Interviewer: The target is endochitinase At2g43610, from the Culex pipiens complex, possibly just one domain of it: MASSSDVNRALEACGYSSVGGDLAGIIASGVNRATGSDRNEAAMFTAQLIHESGGFQFREEQGGANQHYTPYHGRGFIQLTHDYNYRDASQDLYGDKRLMSDPGLVSRDARTSMDVSVWFWQKNVRDRGGPSQNNFGLTTKAINGGIESSSSHRSAVERYKHYRAIASAWGINNVAINQY

The starting design is a 67-residue minibinder: LSEEEKKEVEEMIRDFLESFRGRGIKLTEPMAFFLWRQFRNIIKGLGIENPDDYEDLFYEKYEEELQ

The two are predicted to dock like this:
């Protein structure tokens, strides 16, 4: 199980500042909902969120209002993008269309930012082979493989660097590979 | 790459990075990849057809901002 302290150790290991206790608690709770007691999967998920959010400092895509997919541009720690993802997340999380009618909630509210991130991981990432094959790279492929077309892509390498740093800080022995 | 487009993109990078200073956000080394992805999408939306041609220029300017 991840703790608020584990979240801040992960941030520091990746070269980011710690976050306040309330935010660290929201993130830790969400990581535990997404990954249960699997600390290695928790490290994978945390690494991806740190990368996607600039160390939990950003919850909304810079310049997103100018993109063709606005108002459903990147929001939340996972950078949820596109109307169909907002629709599906809203339906699965809340049983209504609140994220379609008020997409800004995903960036404005830290709990919603985290809930959407948990949803995306469970819906689109964890069953694509990363955790089950102990292969961090498959989590990167599931998140952004269309742009980061192989595990040697610059950003894919950086995501893995974050995961390796977290795994070391958390004492994880069965360190995942980075292949896709 | 035209020199005119390169100069235009270079100014856009400078403006983008300077915008964080007004918001009290300190740029750090690990943020470079996150901010590159954001900037790439901005210039693609503004009509730059091959935004990835500017990735090395972005990191060069980002490093200058760090010192």
């Amino acid at each position: 199980m991840a703790s608020s302290s584990d979240v801040n150790r992960a941030l520091e290991a990746c070269g980011y500042s710690s976050v306040g206790g309330d935010l660290a608690g929201i993130i830790a709770s969400g990581v535990n909902r997404a990954t249960g007691s699997d600390r290695n999967e928790a490290a994978m998920f945390t690494a991806q969120l740190i990368h996607e959010s600039g160390g939990f400092q950003f919850r909304e895509e810079q310049g997103g209002a100018n993109q063709h997919y606005t108002p459903y541009h990147g929001r939340g720690f996972i950078q949820l993008t596109h109307d169909y993802n907002y629709r599906d997340a809203s339906q699965d999380l809340y049983g209504d269309k609140r994220l379609m009618s008020d997409p800004g909630l995903v960036s404005r509210d830290a709990r919603t930012s985290m809930d959407v991130s948990v949803w995306f991981w469970q819906k689109n990432v964890r069953d694509r082979g990363g955790p089950s094959q102990n292969n961090f790279g498959l989590t990167t492929k599931a998140i952004n493989g269309g742009i980061e077309s192989s595990s040697s892509h610059r950003s894919a390498v950086e995501r893995y660097k974050h995961y390796r740093a977290i795994a070391s800080a958390w004492g994880i022995n069965n360190v995942a590979i980075n292949q896709y | 790459l035209s020199e005119e487009e390169k100069k235009e993109v270079e100014e856009m990078i400078r403006d983008f990075l300077e915008s964080f200073r007004g918001r009290g956000i300190k740029l750090t080394e690990p943020m470079a990849f996150f901010l590159w992805r954001q900037f790439r999408n901005i210039i693609k939306g503004l009509g730059i057809e091959n935004p990835d041609d500017y990735e090395d220029l972005f990191y060069e300017k980002y490093e200058e901002e760090l010192q």

Where do they meet?

Designer: The binder's helix 2 is central. Its F34 lies against target E52, S53, G54 and F58, and its R37 forms a salt bridge with target E52. Binder helix 1 reaches target F58 and Q62, while helix 3 meets target R154. Every structure and binding effect here is a model's plausible guess, and none is measured.

Interviewer: Any binding benefit from R23Y, F33Y and F34Y in the binder?

Designer: None. They're a large predicted liability, leaving no reliable bound pose. Originally, R23 hydrogen-bonds to target Q62, F33 rests on target R154 and E158, and F34 sits at the center. A hydroxyl there may be hard to accommodate, but any of the substitutions could be responsible.

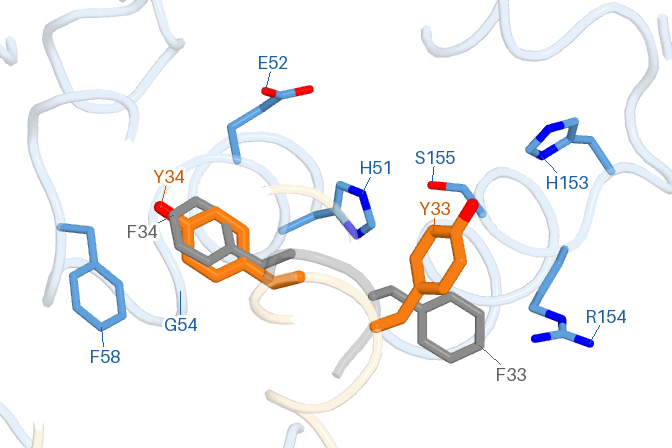
Binder F34Y and F33Y near target E52, G54, F58 and R154, with old side chains gray, new ones orange and target residues blue. Dashes in these pictures mark polar contacts in a single prediction; the text counts only contacts that most of the models share.

Interviewer: Say we engineered F33Y and Y59F into the starting design. Gain, loss, or no real change?

Designer: A large predicted gain, making this the current lead. Y33 on helix 2 still lies against target R154 and E158, and F59 on helix 3 still meets R154. Aromatic rings suit arginine's flat, charged end and aliphatic stem. The partners haven't changed, though, so the contacts don't explain the gain or say which substitution supplies it.

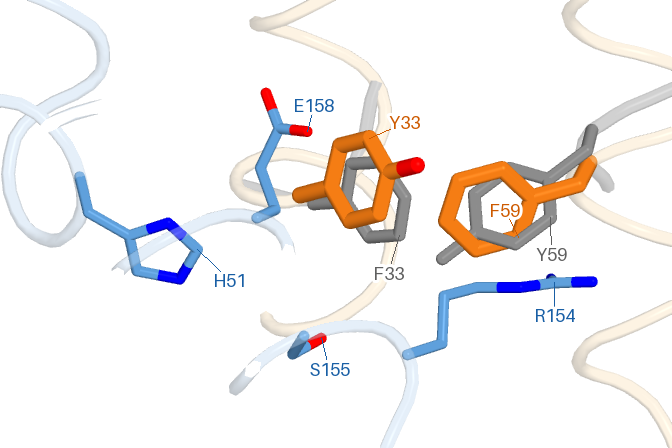
Binder F33Y and Y59F beside target R154, S155 and E158.

Interviewer: What's the binding verdict on adding R23Q and F34K?

Designer: Unfavorable: much weaker predicted binding, with no dependable pose. R23Q shortens the side chain that bonds to target Q62. F34K puts a charge where a ring lay against target G54 and F58, and partly burying that charge is probably costly.

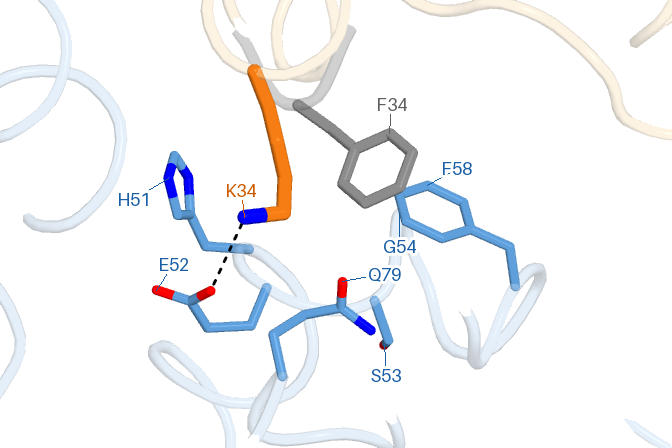
Binder F34K among target E52, S53, G54 and F58.

Interviewer: Any benefit from I25T with F34L?

Designer: No, a large predicted setback, and the binder's placement is again uncertain. In the current lead, both the loop residue I25 and F34 touch target F58. Threonine is smaller and more polar, and leucine lacks a flat face, so both could weaken the hydrophobic cover over that ring.

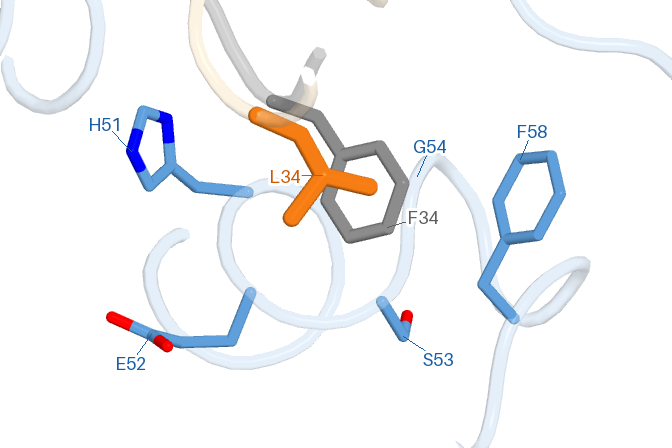
Binder F34L near target E52, G54 and F58.

Interviewer: Suppose we introduce E11K, I13A and M31L. Gain or loss?

Designer: A large predicted gain, and all three carry forward into the current lead. Positions 11 and 13 on helix 1 make no steady target contact before or after. On helix 2, M31 touches target Y16 and F58, whereas L31 settles against G54. Leucine may fit well over a glycine, which leaves room at the surface, but the helix 1 substitutions could also contribute indirectly.

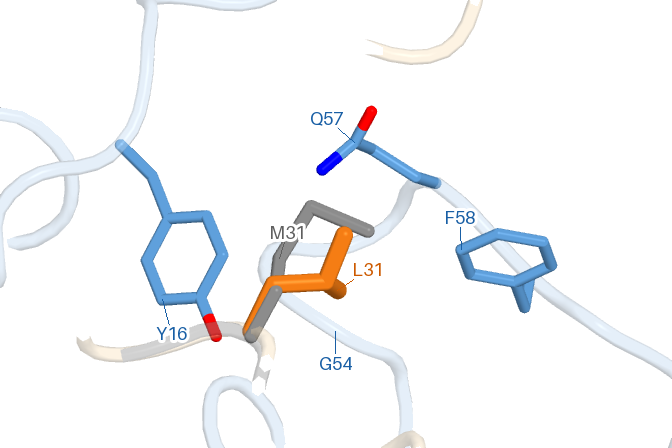
Binder M31L near target Y16, G54 and F58.

Interviewer: What's the verdict on P30I and D56N?

Designer: Much weaker binding is expected. Isoleucine keeps proline's contact with target G15 and Y16, but the backbone hydrogen bond to Y16 goes. Neutral N56 gives up aspartate's salt bridge with target R154. Binder R37 also trades its salt bridge with E52 for hydrogen bonds to target H51, which apparently doesn't compensate.

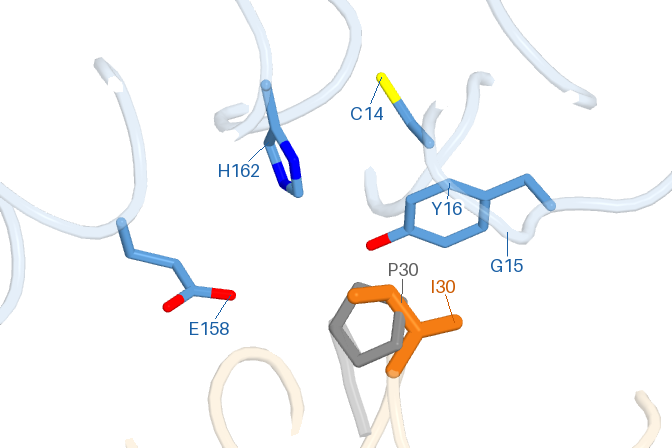
Binder P30I beside target G15 and Y16.

Interviewer: Does binding benefit from F16Y and F20M on helix 1?

Designer: No, they're a predicted liability. Binder F16 only grazes target Q62, and tyrosine there gains closer contact and a hydrogen bond. But F20 spans target F58 and Q62, while methionine keeps only F58. Binder R23 loses its bond to Q62, and binder R40 leaves target I147, which it touches in the current lead. A new hydrogen bond needn't mean a better interface.

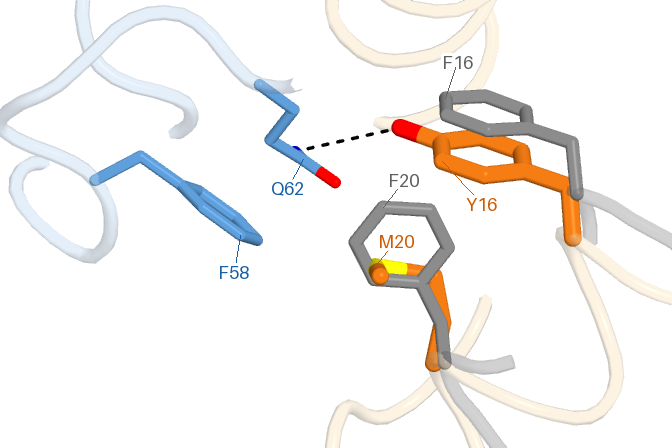
Binder F20M and F16Y beside target F58 and Q62.

Interviewer: Say we put in I42L and F59L. Which way does binding go?

Designer: Toward a large predicted loss. I42 on helix 2 rests on target Q62, whereas leucine only brushes Q62, G63, N66 and Q67. L59 scarcely reaches target R154, and R40 loses I147. Both replacements are hydrophobic, so shape seems to matter.

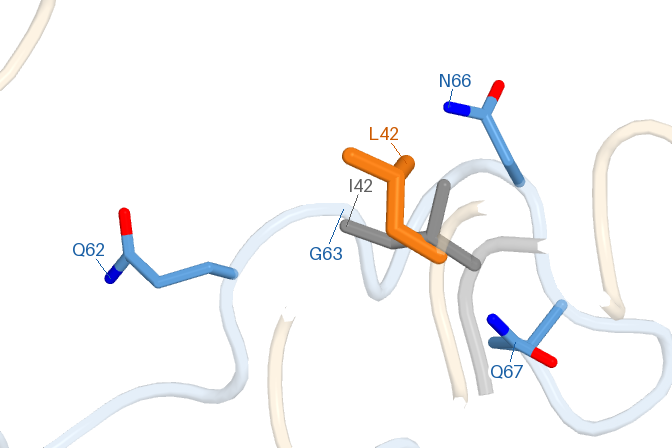
Binder I42L near target Q62, G63, N66 and Q67.

Interviewer: And the verdict on Y33I with F34S?

Designer: Strongly unfavorable in the prediction, which finds no convincing pose. Helix 2 loses the ring against target R154 and E158, and the ring against G54 and F58. Small, polar serine probably leaves much of that central patch uncovered.

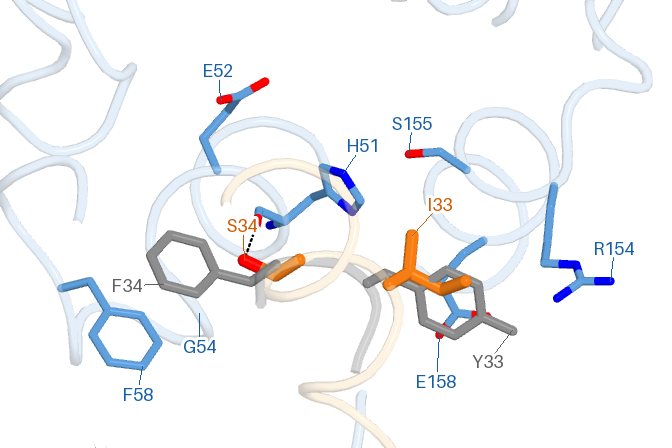
Binder Y33I and F34S near target G54, F58, R154 and E158.

Interviewer: Any benefit from L31M, Q38N and F59K?

Designer: None, and the predicted harm is large. M31 returns from target G54 to Y16 and F58. On helix 2, Q38 hydrogen-bonds to the backbone of target Q62, but the shorter asparagine hardly reaches that residue. K59 has no steady contact, plausibly because target R154 repels it. The R23 bond to Q62 and the R37 bridge to E52 also disappear, despite new contacts elsewhere.

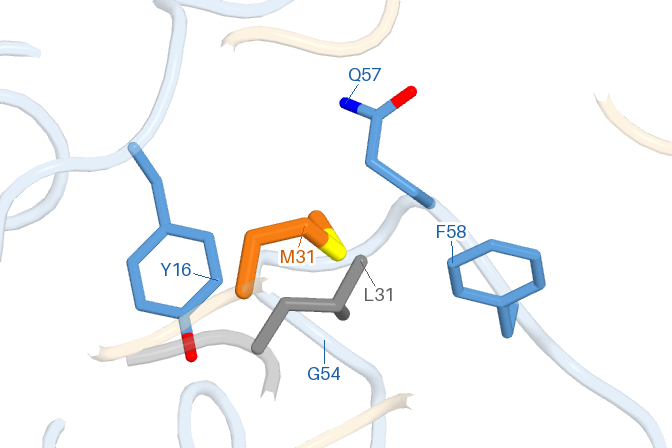
Binder L31M near target Y16, G54 and F58.

Interviewer: Imagine F20I, R23Q and Y33V together. Gain, loss, or neither?

Designer: A predicted loss. I20 still meets target F58 and Q62, and Q23 keeps the bond to Q62, which hints that F34K was the bigger problem in the earlier pairing. V33 touches target S155 and E158 but leaves R154. Binder D56 loses its bridge to R154 too, and R40 loses I147. The looser hold on R154 is a likely cause.

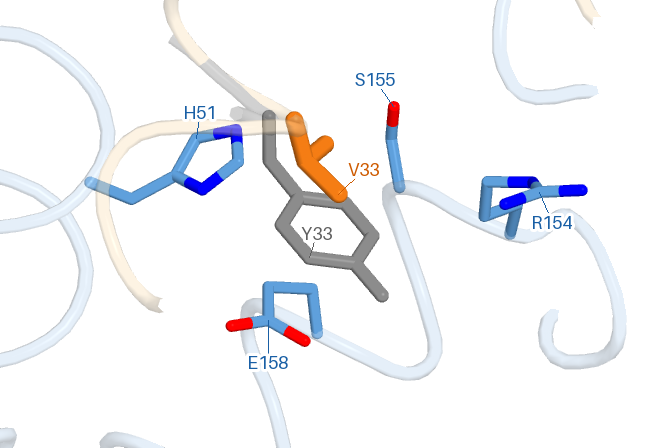
Binder Y33V beside target R154, S155 and E158.

Interviewer: How do you judge F20L, Y33F and R40A?

Designer: Unfavorable, with much weaker modelled binding. L20 only skims target F58 and Q62, and alanine at 40 on helix 2 no longer reaches target I147. F33 keeps R154 and E158 and adds S155, yet the salt bridges from binder R37 and D56 are lost. With so much changing, this variant can't tell us what the tyrosine hydroxyl is worth.

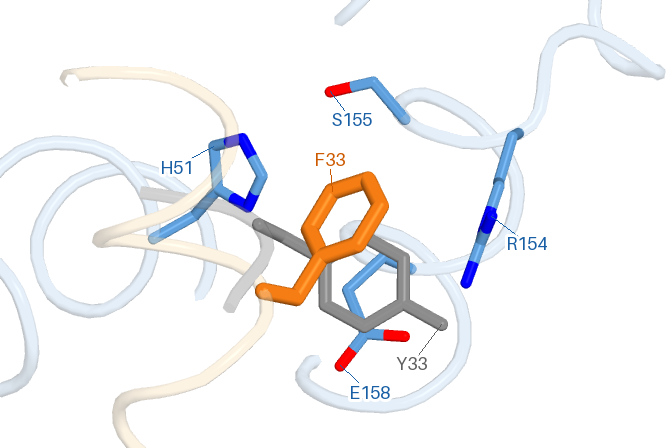
Binder Y33F beside target R154, S155 and E158.

Interviewer: Is there a benefit from F34W and E55P?

Designer: No, a large computed penalty. Tryptophan keeps target S53, G54 and F58, reaches Q62 and hydrogen-bonds to the backbone of E52. But binder Y33 comes off R154 and E158, and R23 loses Q62, perhaps because the larger ring shifts the binder. Proline removes E55's salt bridge and most of its contact with R154, and may distort helix 3.

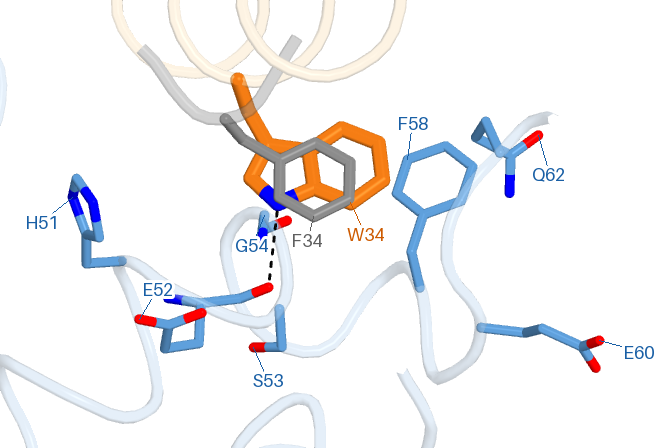
Binder F34W among target E52, S53, G54, F58 and Q62.

Interviewer: Say we built in L31M, Y33A and Q38K. What happens to binding?

Designer: A large loss is predicted, with no trustworthy pose. These replace the binder's contacts with target G54, with R154 and E158, and with Q62, all along helix 2. Alanine can't cover what tyrosine did, though its share of the damage is unclear.

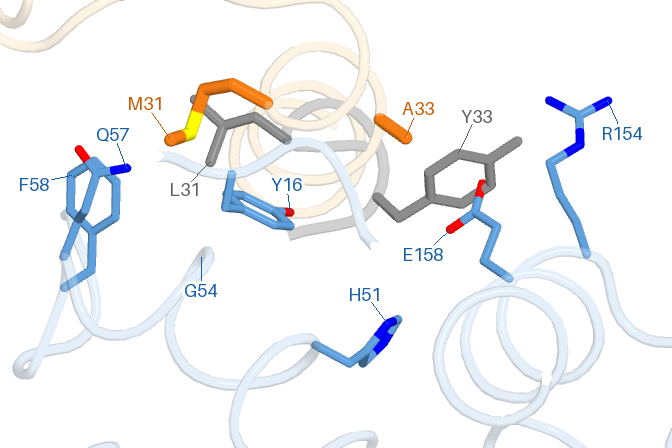
Binder L31M and Y33A near target Y16, G54, F58, R154 and E158.

Interviewer: What's the verdict on F34L, N41V and F59V?

Designer: Much weaker predicted binding, and no well-defined complex. The rings against target F58 and R154 both go. N41's hydrogen bond to target Q67 uses the binder's backbone, so valine could in principle keep it, but valine is a poor helix former and may unsettle helix 2.

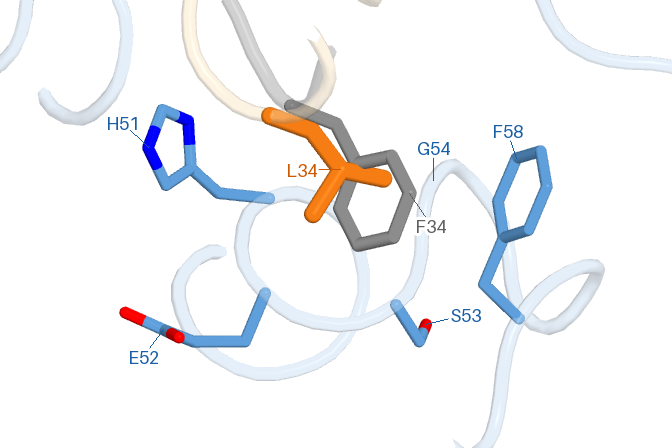
Binder F34L beside target E52, S53, G54 and F58.

Interviewer: Which design comes out best overall?

Designer: The one carrying E11K, I13A, M31L, F33Y and Y59F, predicted to bind far better than the start, with a confidently modelled interface: LSEEEKKEVEKMARDFLESFRGRGIKLTEPLAYFLWRQFRNIIKGLGIENPDDYEDLFFEKYEEELQ

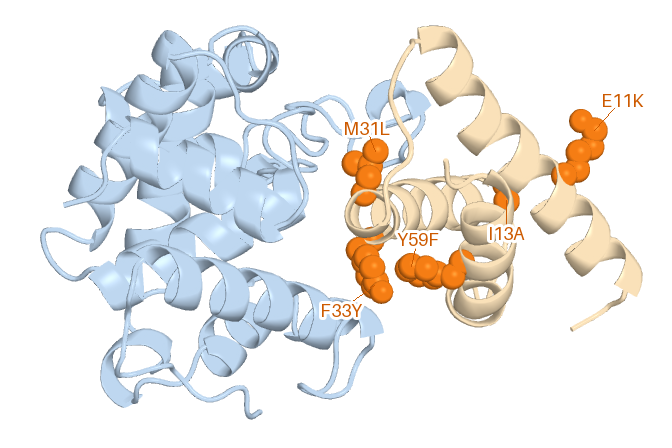
The whole final complex, with the target pale blue, the binder pale orange and side chains that differ from the start as orange spheres.

Interviewer: So what does this target want from a binder?

Designer: The predictions favor phenylalanine at binder position 34, over target G54 and F58. Every variant replacing it fares far worse, although each carries other substitutions too. Around it, they favor L31 against target G54, F20 and I25 against F58, and P30 against G15 and Y16.

Target R154 appears to want rings and negative charge, from binder Y33 and F59 and from E55 and D56. Target Q62 takes hydrogen bonds from R23 and Q38, with I42 alongside. Binder R37 pairs with target E52, and R40 rests on I147.

The predictions argue against shrinking those rings, enlarging or adding polarity at 34, placing a positive charge beside R154, or giving up salt bridges for new contacts elsewhere.